Side chain by side chain: a nanobody against ATP synthase subunit gamma

The target is F0F1 ATP synthase subunit gamma from Betaproteobacteria: MSQRREIEAQLALYDDLSGILGAMRSFALAELHRISRREEAQQEVVRVLAQALQDVAPFQPPPEPALVDVWLLLGSVRGFCGSFNEDVVRAWRAKGGQRQPLIVVGERLAATMPEQASLFPVAGADGGLDAAAAIDRILAAFDAARRNVGQTCGLLACLRDEDGVRWQRLLPLPVKTAPAGAPPLMYEQPLVVAAGVSEHFLFHQLLALVLRSIRIENRQRLMQMENALHHLEQGSDELARRRNRLRQEEIVEEIEVITGMRGGMR

The starting nanobody, numbered sequentially along its chain, is: EVQLVESGGGLVQAGGSLGLSCSASGLTVSESWTGWYRQAPGKQREFVARIFTRGITKYADTVKGRFTISRDNAKNTVYLQMNSLKPEDTAVYYCSSQRLAGPPYWGQGTLVTVSS

Co-folded model of the target and the binder:
Amino acid sequence: MSQRREIEAQLALYDDLSGILGAMRSFALAELHRISRREEAQQEVVRVLAQALQDVAPFQPPPEPALVDVWLLLGSVRGFCGSFNEDVVRAWRAKGGQRQPLIVVGERLAATMPEQASLFPVAGADGGLDAAAAIDRILAAFDAARRNVGQTCGLLACLRDEDGVRWQRLLPLPVKTAPAGAPPLMYEQPLVVAAGVSEHFLFHQLLALVLRSIRIENRQRLMQMENALHHLEQGSDELARRRNRLRQEEIVEEIEVITGMRGGMR
Amino acid sequence: EVQLVESGGGLVQAGGSLGLSCSASGLTVSESWTGWYRQAPGKQREFVARIFTRGITKYADTVKGRFTISRDNAKNTVYLQMNSLKPEDTAVYYCSSQRLAGPPYWGQGTLVTVSS
């Protein structure tokens, strides 16, 4: 009797947890779809700007080589995303980044990381809607890191992608060697255009990376919720079978009392 | 101008407890990463604890289970409750607070001495 009520209480708890996880799963799925559409659109913008960047390359001096890289790690704001943040930390350690100036996006990643002397925190985007504001914060952190270093800085990003962690260089920009040739008579106009294209390319590259990171985070979260729901279902089935056995035993005992049947073959 | 003022340091016997406060002005602790570091004589400054804007906490392995960081947003103050103190915890404790995308700010420090 007391044991059956304990099982019934646990079943009610499992039902409540399943409801909560189911709602969270639905939210993560909707967010995944929304972010995927934005990411696809963003890839087209990046492609167009990459072509524009190559078109203006002959009119630019080569970029200065970076003496120090600022490392940008893209993490999560929320938990329950499996090893998402731990994978980024592991890749960062393996690449030997302990001495590099570091921008950390997302408080869950920051909480997972070991302490660093040159760490610049950035509030991550909660979803796709504030991703552009996150880019502005990342660029502000890069400026702060550059001033702290006092040298020409590259920017190297690390994010969790579909099949693992990916590293992507953002600065210096991926401009192929321009052919030798005389600069045009109106060199300042091409330089102004090239600077504008470069700034837009960096911004939209960052936005594409942030959107991709948020998409993979939500995919991992969806997988975790599906796994948790599966485990709750298995546990609930087991508890329900045990409850049913106890209930049957109680009914048999009541029948024996009511009918006076004891000690016989009955 | 940002100011961080630590208080609560002092002398305590091993096994005892002590609470530190960090009162902030010029920044909002609920919108910053605020924490505690310590420096023993002849040693490098080391991380002790941090509280993040969303209330997540992080601790150095050497203090986990003994120290608790907390925040009072109304008083713009961060606390470090230190229990089961050991002589190894003797150090100057510094409050540090960092607005997002900005440099850290530091307090002047408060001395904690744990006697054997």

All structures and binding effects here are inferred by computation rather than observed.

Is binding tighter, looser or the same with I56R? The binder's Ile56, in CDR2, rests against target Arg108. Result: much looser, by prediction. No reliable pose emerges, plausibly because the new arginine and Arg108 repel each other.

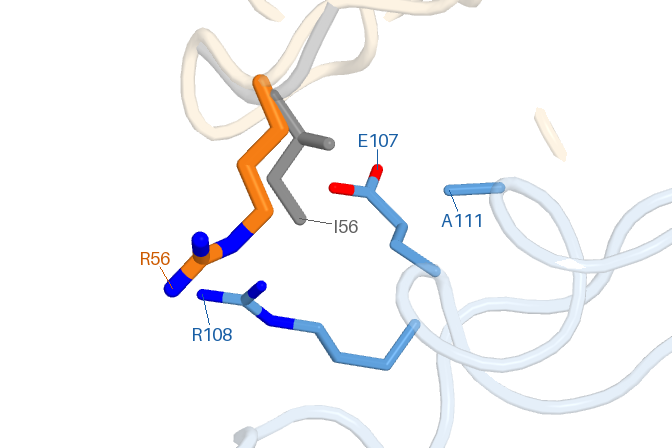
I56R laid onto the earlier design's pose, with the old side chain gray, the new one orange, and target Glu107, Arg108 and Ala111 blue. Dashes in these pictures mark polar contacts in a single prediction; the discussion ignores those that don't recur across predictions.

Should we expect A101V to boost binding? Ala101, in the binder's CDR3, makes a backbone-to-backbone hydrogen bond with target Pro121 and touches Ala141. Result: no, expect a steep decline. The binder cannot be placed with confidence, suggesting that branched valine crowds this close approach.

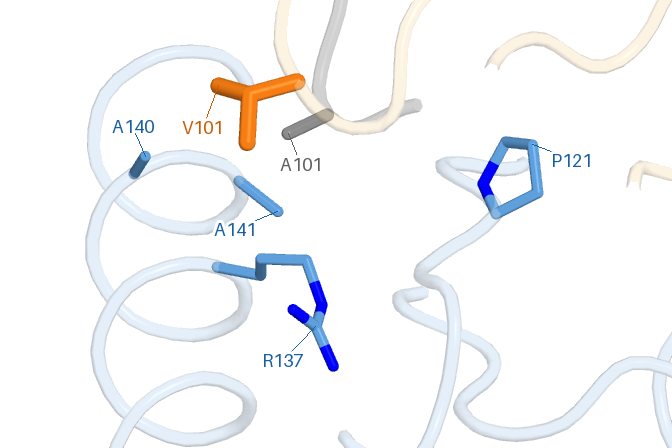
A101V beside target Pro121, Ala140 and Ala141.

What does L100A mean for binding? The binder's Leu100 lies on target Pro121 and Ala123. Result: reduced predicted binding. The pose becomes uncertain, perhaps because alanine is too short to cover this nonpolar patch.

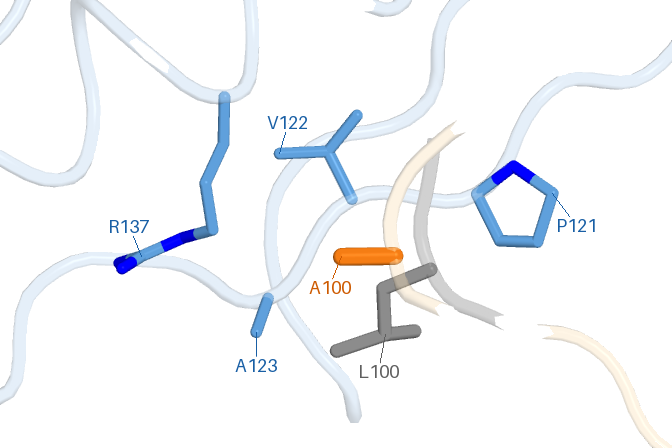
L100A near target Pro121, Val122 and Ala123.

Would dropping T53N mean missing a better binder? Thr53, in the binder's CDR2, holds target Glu107 through backbone and side-chain hydrogen bonds. Result: no, predicted binding falls sharply. No convincing pose remains. Asparagine can donate hydrogen bonds, but probably lacks the geometry of threonine's hydroxyl.

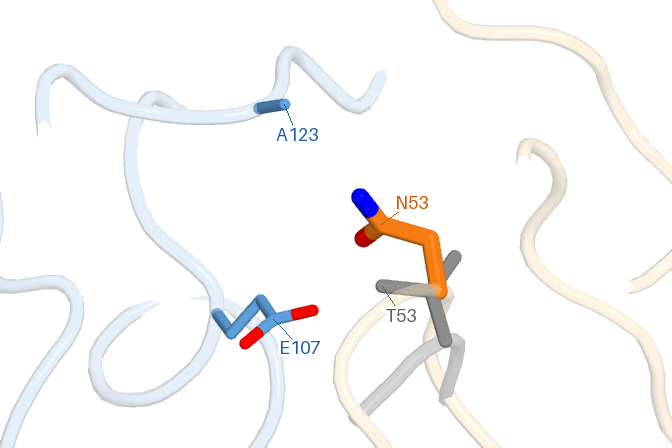
T53N with target Glu107 and Ala123.

What is the verdict on T53K, which offers target Glu107 a positive charge in place of that same threonine? Result: much looser predicted binding. The complex is left undefined. Despite the complementary charge, lysine may be too long for this spot.

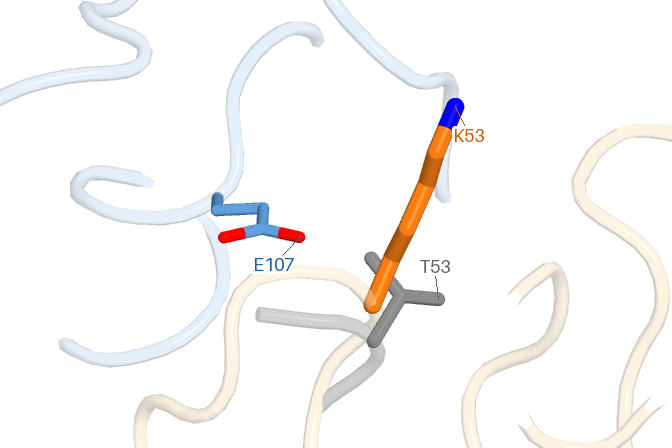
T53K beside target Glu107.

Is F52R likely to boost binding? The binder's Phe52 lies against Glu107, Ala110 and Ala111 on a target helix. Result: no, expect a large decline. There is no dependable pose, and flexible, charged arginine likely covers the two alanines poorly.

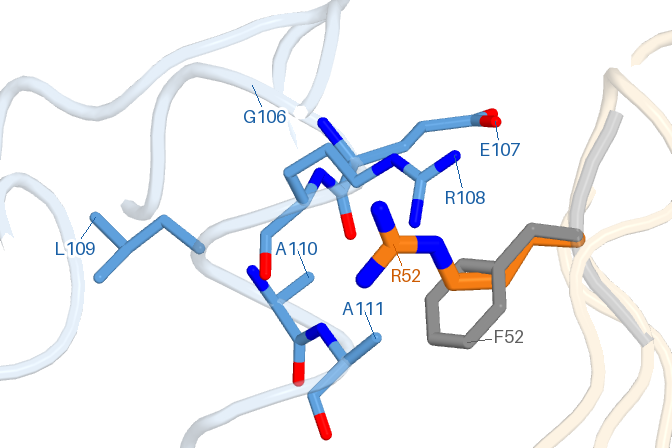
F52R laid onto the earlier design's pose, near target Glu107, Ala110 and Ala111.

How does binding respond to F52N, which puts a small, neutral side chain where the ring meets that helix? Result: greatly reduced predicted binding. Placement is again uncertain. Together, the two replacements suggest that this surface needs a broad, nonpolar partner.

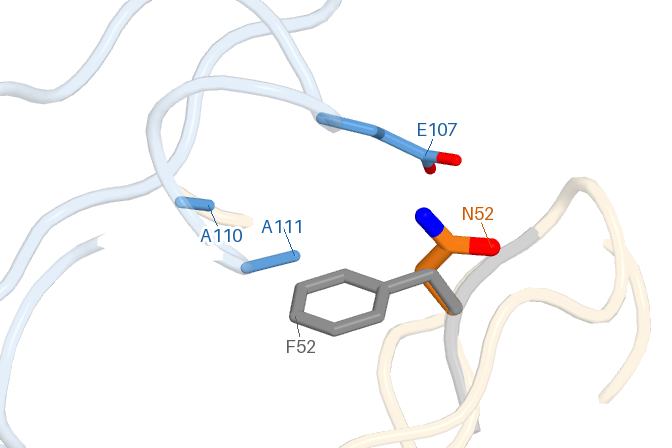
F52N laid onto the earlier design's pose, with target Glu107, Ala110 and Ala111.

Would skipping L100Y cost us a better binder? It replaces the leucine on target Pro121 and Ala123 with tyrosine. Result: yes, it is predicted to bind far better, and it succeeds the starting design as the running best. Tyr100 keeps both contacts, adds target Val122 and hydrogen bonds to Glu107. The ring probably covers more of the patch while delivering its hydroxyl to the carboxylate.

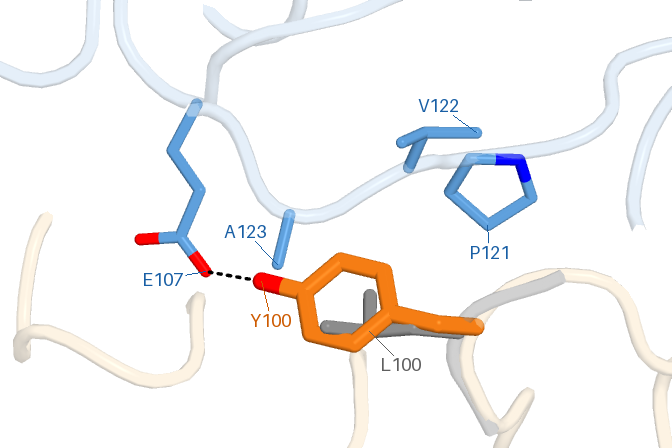
L100Y among target Glu107, Pro121, Val122 and Ala123.

Does R50K+G102A+P103N tighten binding, loosen it or leave it alone? The binder's Arg50 forms a salt bridge with target Glu115, while its Gly102 and Pro103 make no lasting contact. Result: tighter predicted binding, so all three join the running best. Lys50 keeps the bridge, Ala102 grazes target Phe120 and Pro121, and Asn103 meets Phe120 and hydrogen bonds to Asn148. The wider CDR3 footprint may explain the gain, though no single replacement can be credited.

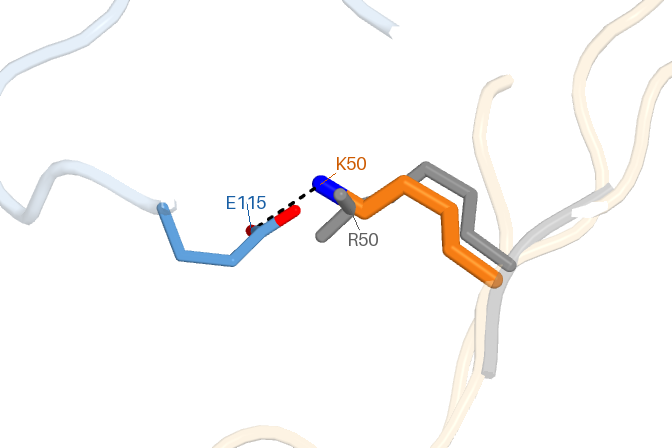
R50K beside target Glu115.

Should A101T improve binding? The binder's Ala101 now sits against target Ala140 and Ala141, still hydrogen bonded to the backbone of Pro121. Result: no, expect a large drop. Thr101 only brushes target Ala144. Its neighbor Tyr100 loses target Glu107, Pro121 and Ala123 and meets Arg137 instead, suggesting that the added bulk displaces the loop.

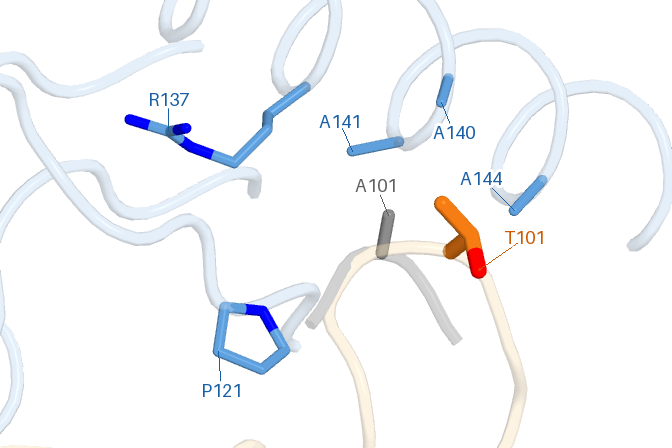
A101T near target Pro121, Ala140, Ala141 and Ala144.

What is the consequence of R54D? The binder's Arg54 touches target Val77 and Glu107, makes a backbone hydrogen bond to Glu107 and forms a salt bridge with Asp126. Result: sharply reduced predicted binding. Asp54 keeps the backbone bond and pairs with target Arg108, but loses Val77 and Asp126 and brings negative charge close to Glu107. Those costs apparently outweigh the new bridge.

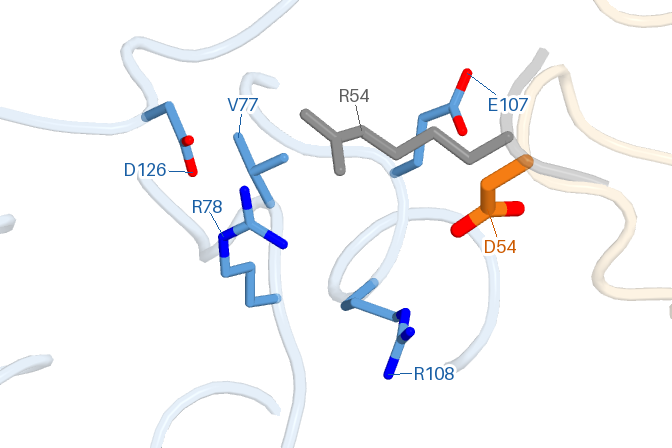
R54D among target Val77, Glu107, Arg108 and Asp126.

Would we miss a better binder by discarding A101F, which puts a ring where the binder's alanine meets target Pro121, Ala140 and Ala141? Result: no, computed binding declines steeply. Phe101 still touches both alanines, but the backbone bond to Pro121 disappears, and binder Asn103 leaves target Phe120. Like valine and threonine, phenylalanine seems too large to let the backbones pair.

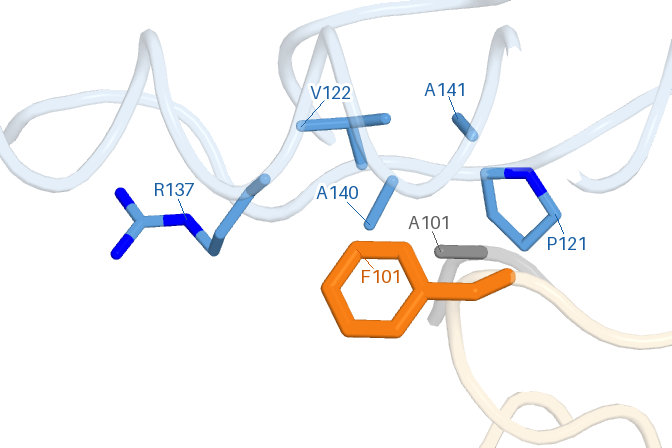
A101F with target Pro121, Ala140 and Ala141.

Is I56D+Y100L+N103E tighter, looser or unchanged? The binder's Ile56 touches target Arg108, its Tyr100 engages Glu107 and Pro121 through Ala123, and its Asn103 meets Phe120 and Asn148. Result: far looser, by prediction. This candidate has no trustworthy pose. Undoing the helpful tyrosine probably contributes, but the three effects cannot be separated.

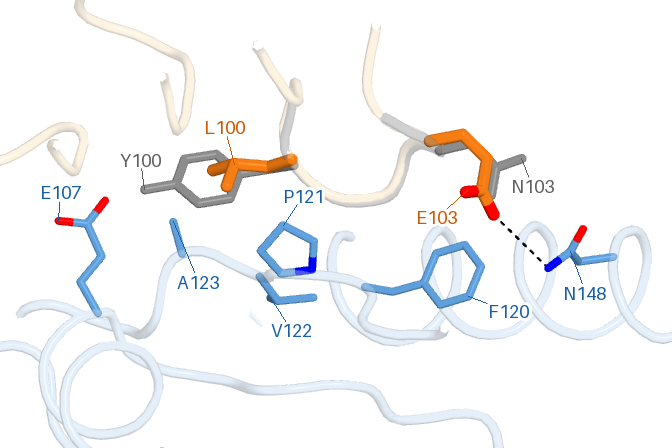
Y100L+N103E near target Glu107, Phe120, Pro121 and Asn148.

Can we expect a boost from W33L? Trp33, in the binder's CDR1, spans target Glu107, Ala110 and Pro121 and hydrogen bonds to Glu107. Result: no, expect a decline. Leu33 retains only Pro121, presumably because it lacks the breadth to reach both helix and strand.

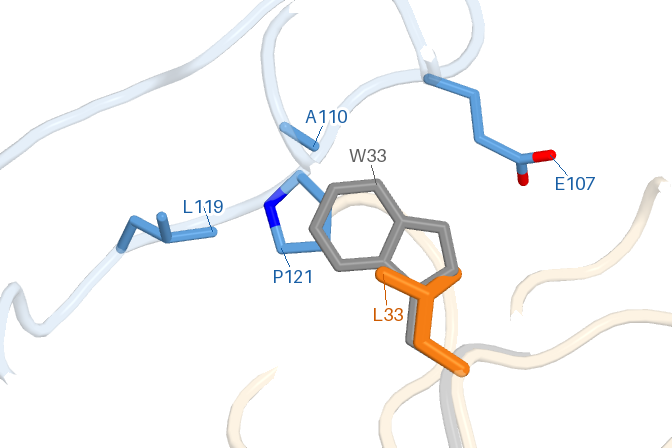
W33L beside target Glu107, Ala110 and Pro121.

What does T53M+Q98L+A102Y do to binding? The binder's Thr53 hydrogen bonds to target Glu107, its Gln98 bonds to the backbone of Leu119 and touches Pro121, and its Ala102 skims Phe120 and Pro121. Result: greatly reduced predicted binding. The candidate finds no clear placement. Losing two polar side chains could be responsible, as could the bulk of the tyrosine.

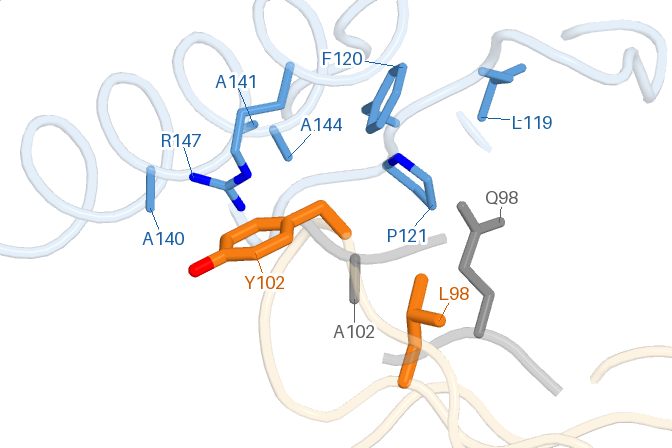
Q98L+A102Y with target Leu119, Phe120 and Pro121.

Would leaving out Y100K forfeit a better binder? The binder's tyrosine covers target Pro121 through Ala123 and hydrogen bonds to Glu107. Result: no, predicted binding is far weaker. The pose is unreliable. Lysine could in principle pair with Glu107, but it probably cannot replace the ring's nonpolar surface.

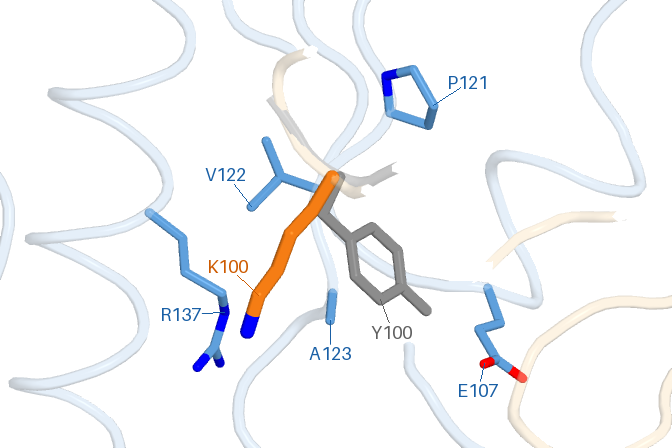
Y100K among target Glu107, Pro121, Val122 and Ala123.

What is the verdict on I56L, which reshapes the binder's nonpolar side chain against target Arg108? Result: tighter predicted binding, making this the running best. Leu56 keeps Arg108 and also reaches target Ala111, although binder Trp33 loses its hydrogen bond to target Glu107. Branching farther from the backbone may fit the helix better.

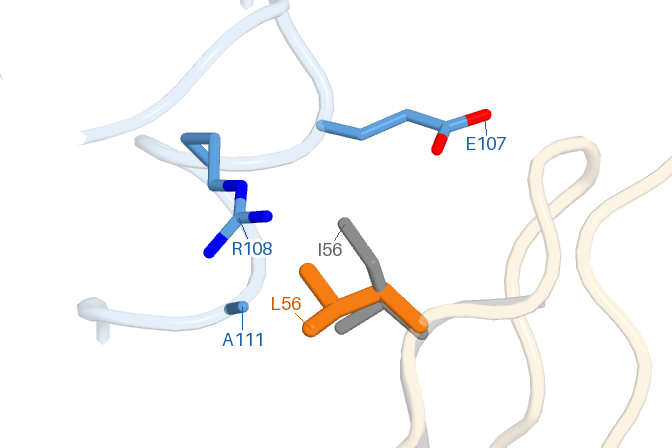
I56L beside target Glu107, Arg108 and Ala111.

The best design overall carries R50K+I56L+L100Y+G102A+P103N, has a confidently modelled interface and is predicted to bind far better than the start: EVQLVESGGGLVQAGGSLGLSCSASGLTVSESWTGWYRQAPGKQREFVAKIFTRGLTKYADTVKGRFTISRDNAKNTVYLQMNSLKPEDTAVYYCSSQRYAANPYWGQGTLVTVSS

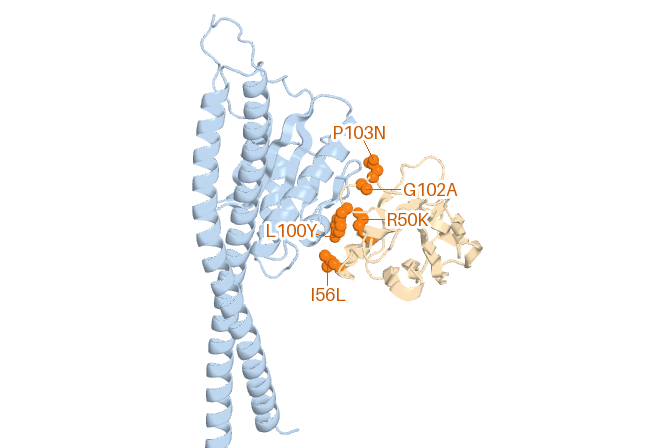
The whole final complex, with the target pale blue, the binder pale orange and side chains that differ from the start as orange spheres.

The predictions favor a binder that covers the target's nonpolar patches while hydrogen bonding to its Glu107. Along the helix carrying that glutamate, the binder does best with broad aromatics at 33 and 52, threonine at 53 and leucine at 56, with arginine at 54 reaching target Asp126. Around target Pro121, it needs tyrosine at 100 and a small alanine at 101 that lets the backbones pair. Binder Lys50 and Asn103 are favored as part of a group with Ala102, while its Lys58, bridging to target Glu115, and its Gln98 make contacts never tested alone.

The predictions argue against enlarging binder position 101, shrinking 33 or 100, making 52 polar or making 54 acidic. They also discourage positive charge at 52, 53, 56 and 100: even near a target glutamate, shape and packing appear to matter more than an opposite charge.